Biochemist: The target is a bacterial DUF559 domain-containing protein, and the site spans helices and an adjoining loop. The binder is a nanobody, numbered sequentially like the target.

Target: MAALYSFAFVEENMQQYNKNLKSNARRLRRDMTLQECRLWYDFLKKLPIPVYRQRMLGNYIVDFYIASKKLVIEIDGAQHQMAENRLADAERDKVLHDRGMTIKRYSNQDINRNFIAVCEDLLKTLGVTVDQMKK

Starting nanobody: QVQLQESGGGLVQAGGSLRLSCAASGSISSLNMWTWYRQAPGKQREWVATMFNGRVLDYASSVEGRFTLSRDNAKNTVYLQMNSLKPEDTAVYYCNLKTESGNYWGQGTQVTVSS

Co-folded model of the target and the binder:
């Protein structure tokens, strides 16, 4: 099975999905959780590289995506666990990993209580220093 | 628990102004997010404006330039200043507050804009 989609194929399929998914993605970004909003506005938006919110990769929507590093960033809250299955998460992670993506996953508690450590972990992963950040 | 109380709604003629308030009872965490929504009869709830941690993030395009979201730090209160009101702004306006501990909604306040 062609379980892997090339990144170019994923981008071409954006044109085929385009109207409804773009509208849904914009609405989802407006309905971000507090933790997603913190990570975006206090950190990711300030990075010197493009970060996409609620990005479609294949059949999955990821919280944040950094294309230049093939990095997926996910924030998992306890309240999302009812609709999600650990097996389904592992299957999704395997598909993304097979496409060459790295997945960094943080809990709501990581964002609430250890935000600086999350940011330092991401800077290290991205190879970005604090002085490269936008104000 | 936090309770939200909206106020400031009412009847106003087109071109007029209103200021809505949303006050939180009790203590709220410093990390917080306030959002105004509105809902006209028979329509889906519409996002209006969001403030994250004291910083206005965005306004709906339908209200940009006419509405201003602000906060009084000392009173745990956010305000929605609504200028140049149009009949299309007629709706129940709802305040939402997200904190580390919860997601809270007010009861809504009616805004009616007559021609």
């Amino acid at each position: 099975m062609a379980a892997l989609y090339s990144f170019a194929f994923v981008e071409e399929n954006m044109q085929q999905y385009n109207k409804n998914l773009k509208s849904n993605a914009r609405r989802l970004r407006r309905d971000m959780t507090l933790q997603e909003c913190r990570l975006w506005y206090d950190f990711l938006k300030k990075l010197p590289i493009p970060v996409y919110r609620q990005r479609m990769l294949g059949n999955y929507i990821v919280d944040f995506y950094i294309a230049s590093k093939k990095l997926v960033i996910e924030i998992d809250g306890a309240q999302h666990q009812m609709a999600e299955n650990r097996l389904a998460d592992a299957e999704r992670d395997k598909v993304l990993h097979d496409r060459g993506m790295t997945i960094k996953r943080y809990s709501n508690q990581d964002i609430n209580r250890n935000f600086i450590a999350v940011c330092e972990d991401l800077l290290k992963t991205l190879g970005v220093t604090v002085d490269q950040m936008k104000k | 628990q936090v309770q939200l109380q909206e106020s400031g709604g009412g009847l106003v003629q087109a071109g007029g102004s209103l200021r809505l308030s949303c006050a939180a009872s009790g203590s709220i965490s410093s990390l917080n997010m306030w959002t105004w929504y509105r809902q006209a009869p028979g329509k889906q709830r519409e996002w209006v404006a969001t403030m994250f941690n004291g910083r206005v993030l965005d306004y709906a395009s339908s209200v940009e330039g006419r509405f201003t979201l602000s906060r009084d730090n000392a009173k745990n209160t956010v305000y929605l200043q609504m200028n140049s009101l149009k009949p299309e702004d007629t709706a129940v306006y709802y305040c939402n507050l997200k904190t580390e501990s919860g997601n809270y909604w007010g009861q809504g306040t009616q805004v009616t804009v007559s021609s």

How do they meet?

Structural biologist: All structures and effects here are computed, not measured, and come from comparing predicted interfaces. Binder L31 and M33 in CDR1 and F52 in CDR2 gather around target L34, C37 and R38, while framework W47 meets target R30. Each mutant is compared with the template, the best nanobody so far.

Biochemist: What do the swaps L31R and M33F do?

Structural biologist: Their predicted effect is strongly negative. Both original side chains touch target L34, and the mutant cannot be placed reliably. Added charge or bulk may suit that leucine poorly.

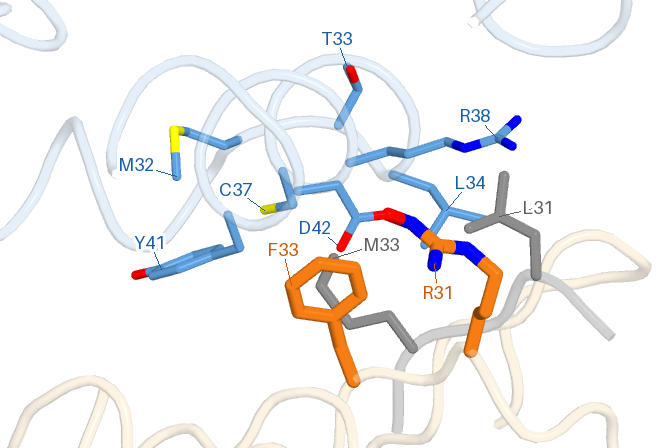
L31R and M33F near target L34, C37 and R38, with old side chains gray, new ones orange and target residues blue. Throughout, dashed lines are the polar contacts of just the one model drawn; the discussion ignores those that don't recur across predictions.

Biochemist: And N32A with E100L?

Structural biologist: The predicted effect is negative. Binder N32 only grazes target L34, while E100 in CDR3 rests against target N112. The mutant's placement is uncertain, leaving the cause open.

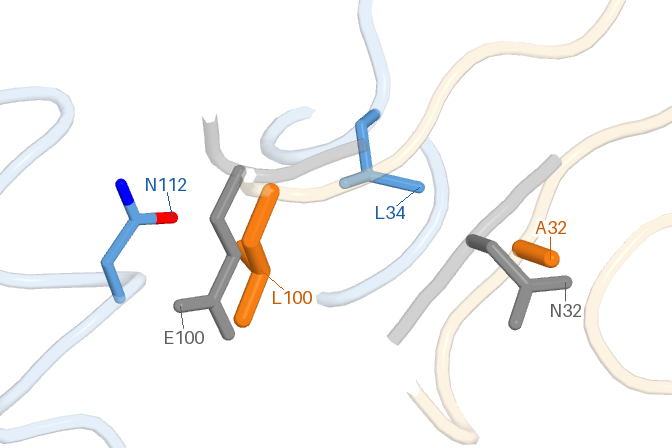
N32A and E100L with target L34 and N112.

Biochemist: What about R55G with E100Y?

Structural biologist: Strongly negative, by prediction. Glycine cannot make the salt bridge from R55 in CDR2 to target D42, and tyrosine adds bulk near target N112. Either might matter, but no dependable pose emerges.

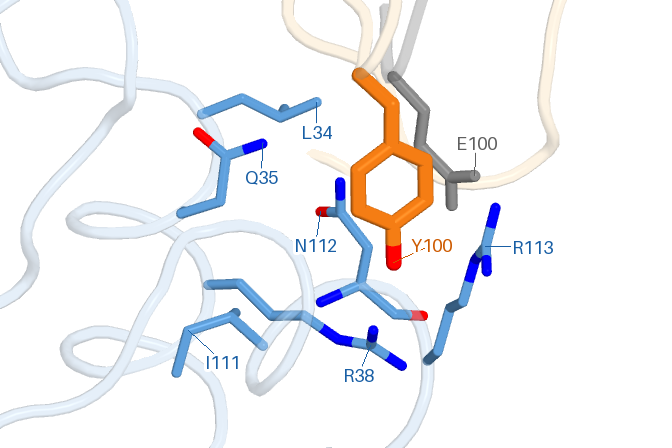
E100Y overlaid on the template's pose, near target R38 and N112.

Biochemist: M33I and F52W?

Structural biologist: A large negative effect is predicted. Binder F52 lies against target L34, C37, R38 and Y41, sharing the first two with M33. A larger ring or a branched neighbour might fit badly, though the new contacts are unresolved.

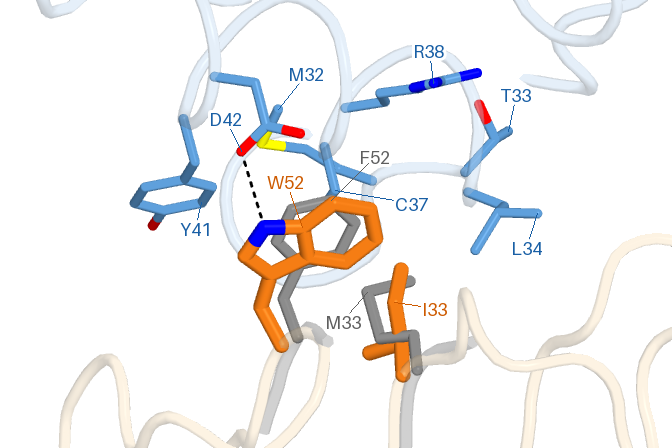
M33I and F52W beside target L34, C37 and Y41.

Biochemist: How do G54P and L57I fare?

Structural biologist: This CDR2 pair has a negative predicted effect. Binder G54 has no stable partner, and L57 touches target Y41. Proline could strain the loop, but the mutant's pose is too uncertain to tell.

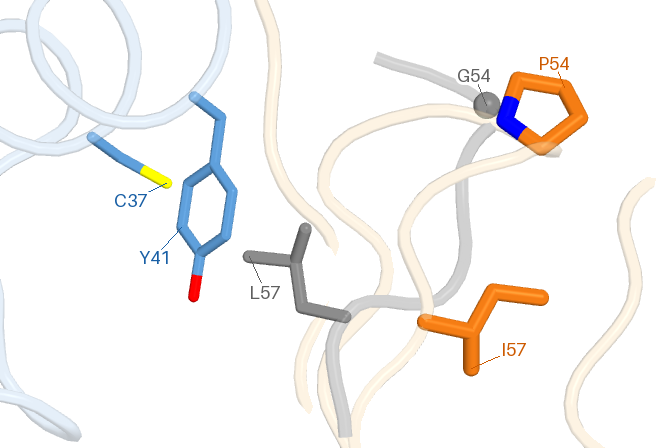
G54P and L57I overlaid on the template's pose, with target C37 and Y41.

Biochemist: What if N32M accompanies E100L?

Structural biologist: The prediction is negative. Binder M32 finds no lasting contact, and L100 still meets target N112. Elsewhere, binder R55 trades its salt bridge to target D42 for contact with Y41, which may contribute.

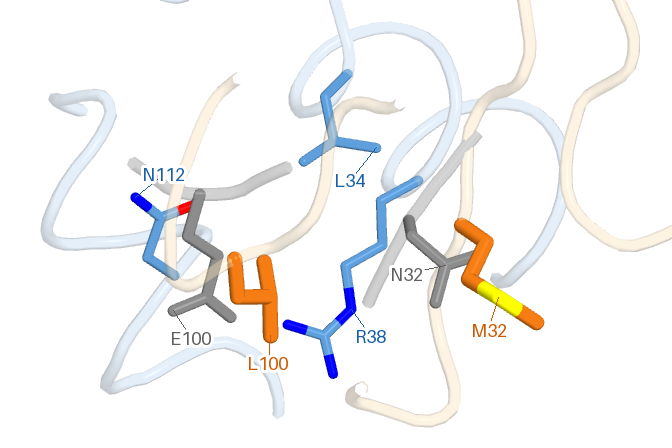
N32M and E100L near target L34, R38 and N112.

Biochemist: L31Y with F52G?

Structural biologist: The predicted effect is strongly negative, with no trustworthy placement. Tyrosine enlarges a side chain touching target L34 and R38, while glycine removes a ring with broad contacts, plausibly leaving a gap.

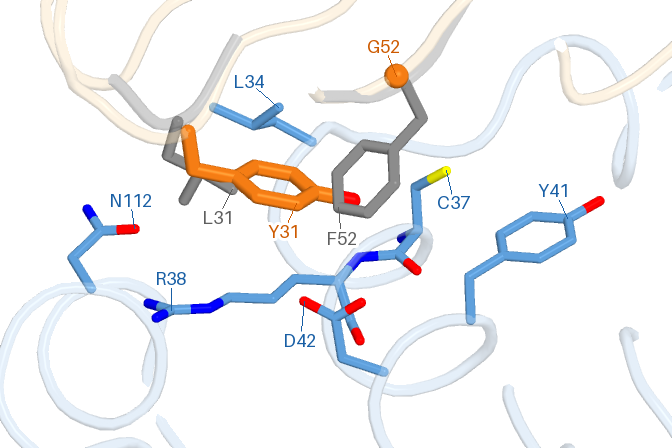
L31Y and F52G overlaid on the template's pose, with target L34, R38 and Y41.

Biochemist: And K98P with E100L?

Structural biologist: These CDR3 swaps also give a strongly negative prediction. Binder K98 brushes target L34, and E100 meets target N112. Proline may distort the backbone, but the new contacts cannot be assigned.

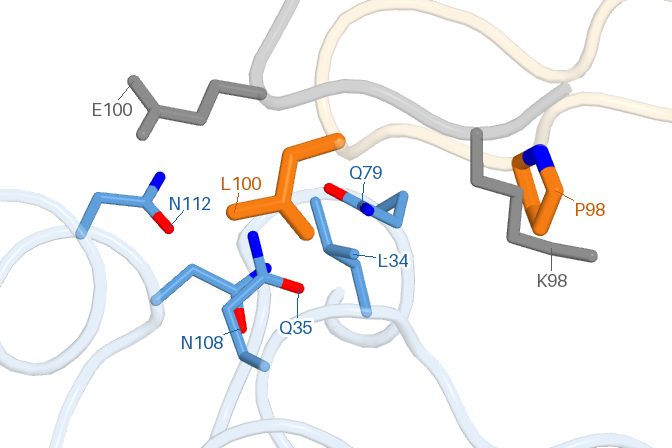
K98P and E100L overlaid on the template's pose, near target L34 and N112.

Biochemist: What comes of F52Y with E100V?

Structural biologist: The predicted effect is positive, and both swaps enter the template. Binder Y52 keeps the ring's contacts and adds a hydrogen bond to target D42, although R55 loses its salt bridge there. Binder V100 still touches target N112. A hydroxyl suits a carboxylate partner, which could explain the gain, but neither swap is isolated.

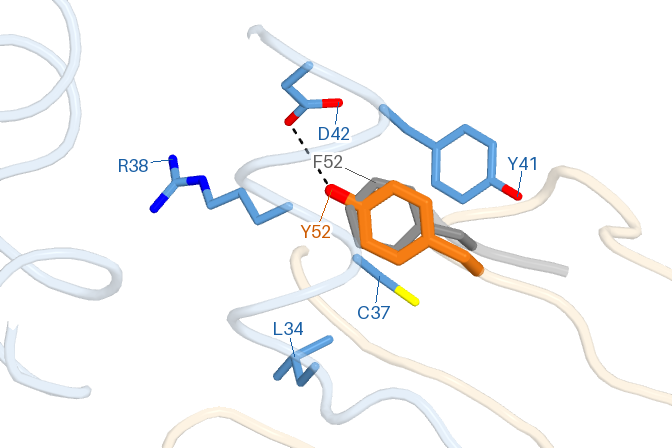
F52Y among target L34, C37, R38, Y41 and D42.

Biochemist: Then Y52M with L57I?

Structural biologist: That has a negative predicted effect. Binder M52 retains only target C37 and R38, losing the hydrogen bond, while I57 still reaches target Y41. The nanobody shifts and its W47 leaves target R30, suggesting the ring helps position it.

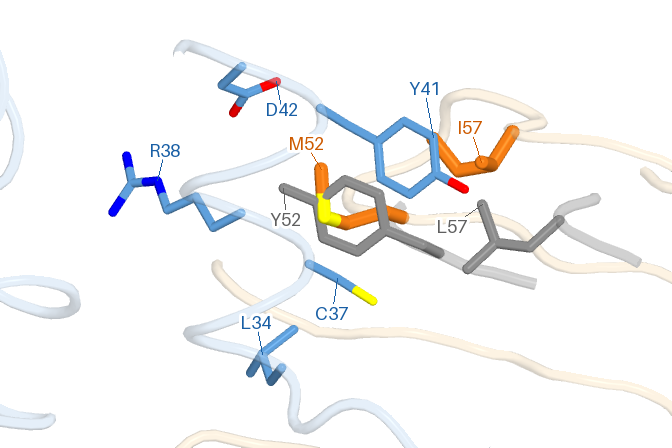
Y52M and L57I with target C37, R38, Y41 and D42.

Biochemist: L31I and Y52R?

Structural biologist: The prediction is strongly negative, without a reliable pose. Isoleucine reshapes a contact with target L34 and R38. Arginine could in principle pair with target D42, but may not reproduce the tyrosine ring's fit.

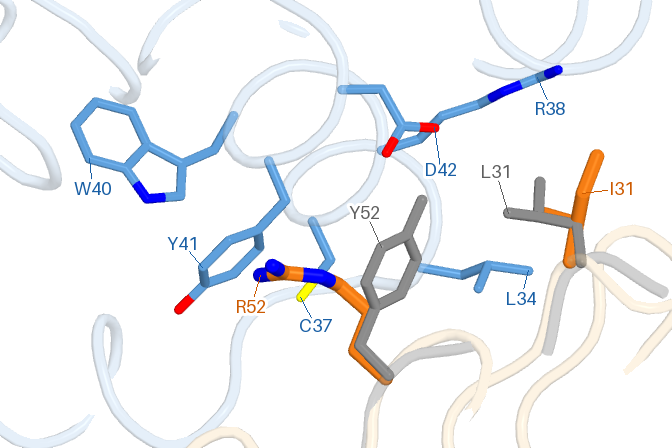
L31I and Y52R overlaid on the template's pose, near target L34, R38 and D42.

Biochemist: How about Y52S with L57F?

Structural biologist: Expect a large negative effect. The nanobody is modelled in a different pose, where its S52 has only a backbone hydrogen bond with target R38, and position 57 loses target Y41. Serine is probably too small to replace the ring.

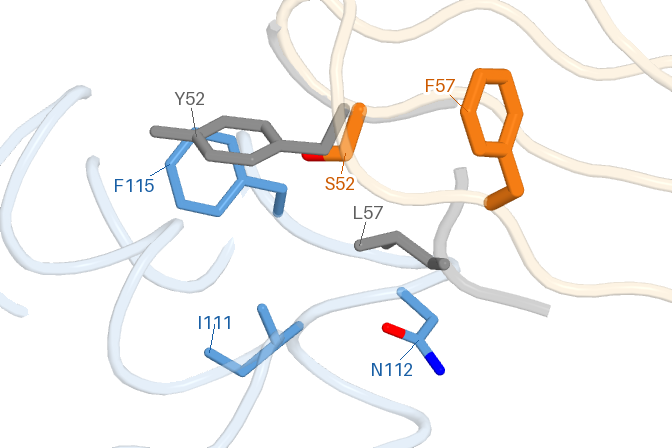
Y52S and L57F with the old binder overlaid on the new pose, near target I111, N112 and F115.

Biochemist: L31Y with L57K?

Structural biologist: The predicted effect is about neutral, so the template stays. Binder Y31 keeps target L34 and R38 and adds a hydrogen bond to N112. Position 57 loses target Y41, which binder V56 picks up. This tolerance suggests F52G was the main problem when paired with L31Y.

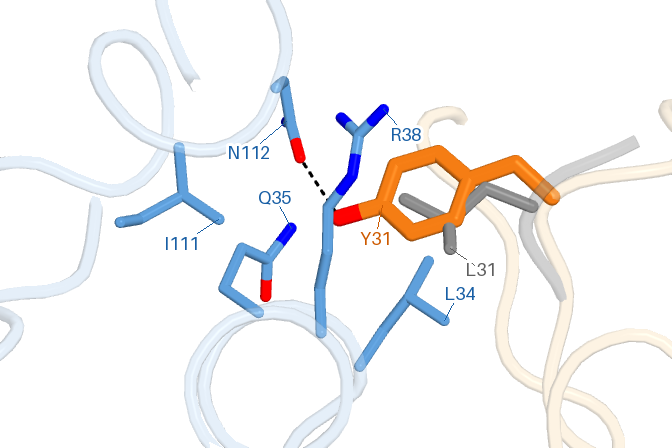
L31Y beside target L34, R38 and N112.

Biochemist: And L57I with T99V?

Structural biologist: Essentially neutral in the prediction, and neither is kept. Binder I57 loses steady contact with target Y41, while V99 in CDR3 skims target L34 as threonine did. The contact from position 57 seems dispensable.

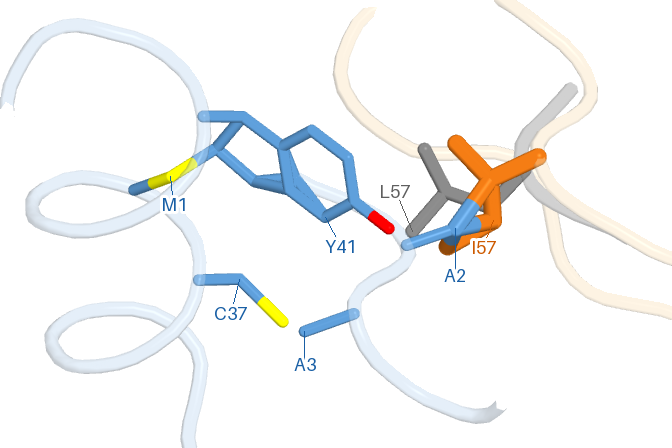
L57I near target C37 and Y41.

Biochemist: What do M33L and T50Q do?

Structural biologist: Their predicted effect is positive, making this mutant the template. Binder L33 keeps target L34 and C37 and adds T33. In CDR2, where T50 had no stable partner, Q50 hydrogen-bonds to the backbone of target M32. Glutamine's longer reach may help, though either swap could be responsible.

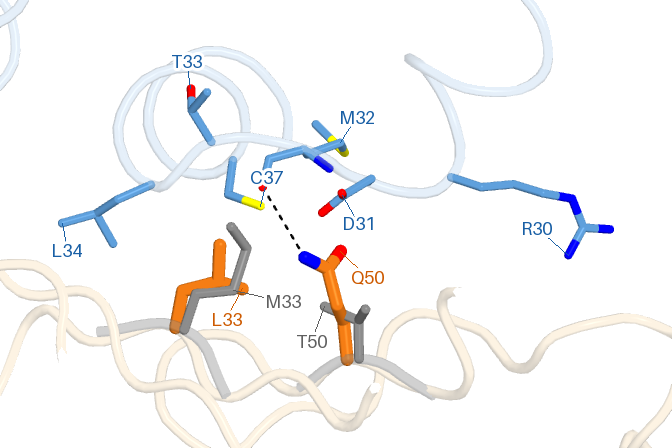
M33L and T50Q with target M32, T33, L34 and C37.

Biochemist: L33Y with T99S?

Structural biologist: A strongly negative effect is predicted, and the placement becomes uncertain. Binder L33 sits against target T33, L34 and C37, whereas T99 hardly reaches that leucine, so crowding by tyrosine seems the likelier cause.

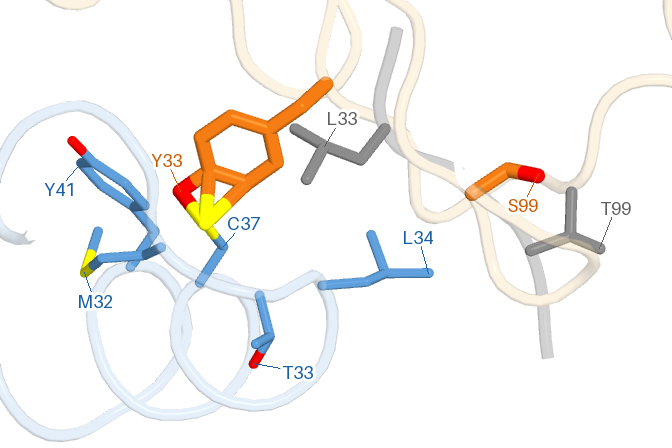
L33Y and T99S near target T33, L34 and C37.

Biochemist: L31V with Y59D?

Structural biologist: The predicted effect is strongly positive, and both are kept. Binder V31 preserves the contacts with target L34 and R38. In CDR2, Y59 had no consistent contact, but D59 forms a salt bridge and a backbone hydrogen bond with target R29. Binder W47 now also meets that arginine, and Q50 hydrogen-bonds to target D31. Complementary charge plausibly secures the target loop, although valine's share is unknown.

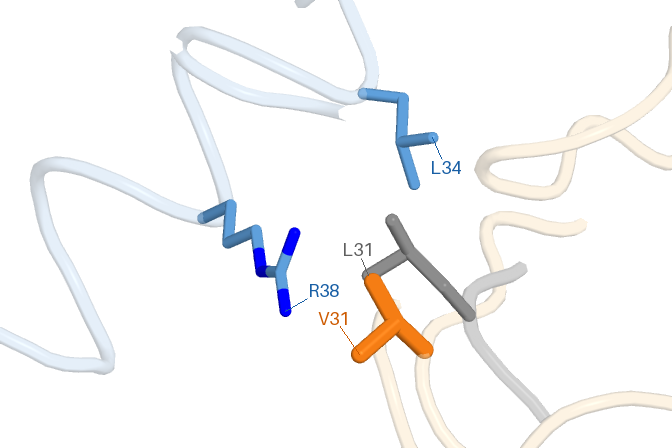
L31V beside target L34 and R38.

Biochemist: Which design comes out best overall?

Structural biologist: That mutant, carrying L31V, M33L, T50Q, F52Y, Y59D and E100V. Its interface is confidently modelled, and the predicted effect relative to the start is strongly positive.

Final nanobody: QVQLQESGGGLVQAGGSLRLSCAASGSISSVNLWTWYRQAPGKQREWVAQMYNGRVLDDASSVEGRFTLSRDNAKNTVYLQMNSLKPEDTAVYYCNLKTVSGNYWGQGTQVTVSS

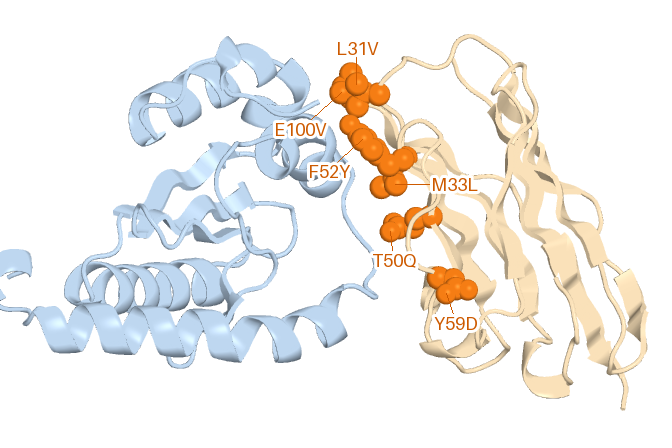
The final complex, with the target pale blue, the binder pale orange and changed side chains as orange spheres.

Biochemist: So what does this target want from a binder?

Structural biologist: Against the target helix, the predictions favor aliphatic side chains at binder positions 31 and 33, around target L34, though 31 can accommodate tyrosine. At 52 they favor tyrosine, whose ring covers the helix while its hydroxyl can reach target D42.

Along the target loop they favor polar partners: binder Q50 for target D31 and the M32 backbone, and binder D59 for target R29, supported by framework Y37 and W47. Binder V100 keeps contact with target N112, and position 57 appears more forgiving.

They disfavor mutants with aromatic bulk at 33, proline at 54 or 98, or glycine, serine, methionine, arginine or tryptophan at 52. Because the swaps come in pairs, each single-position preference remains an inference.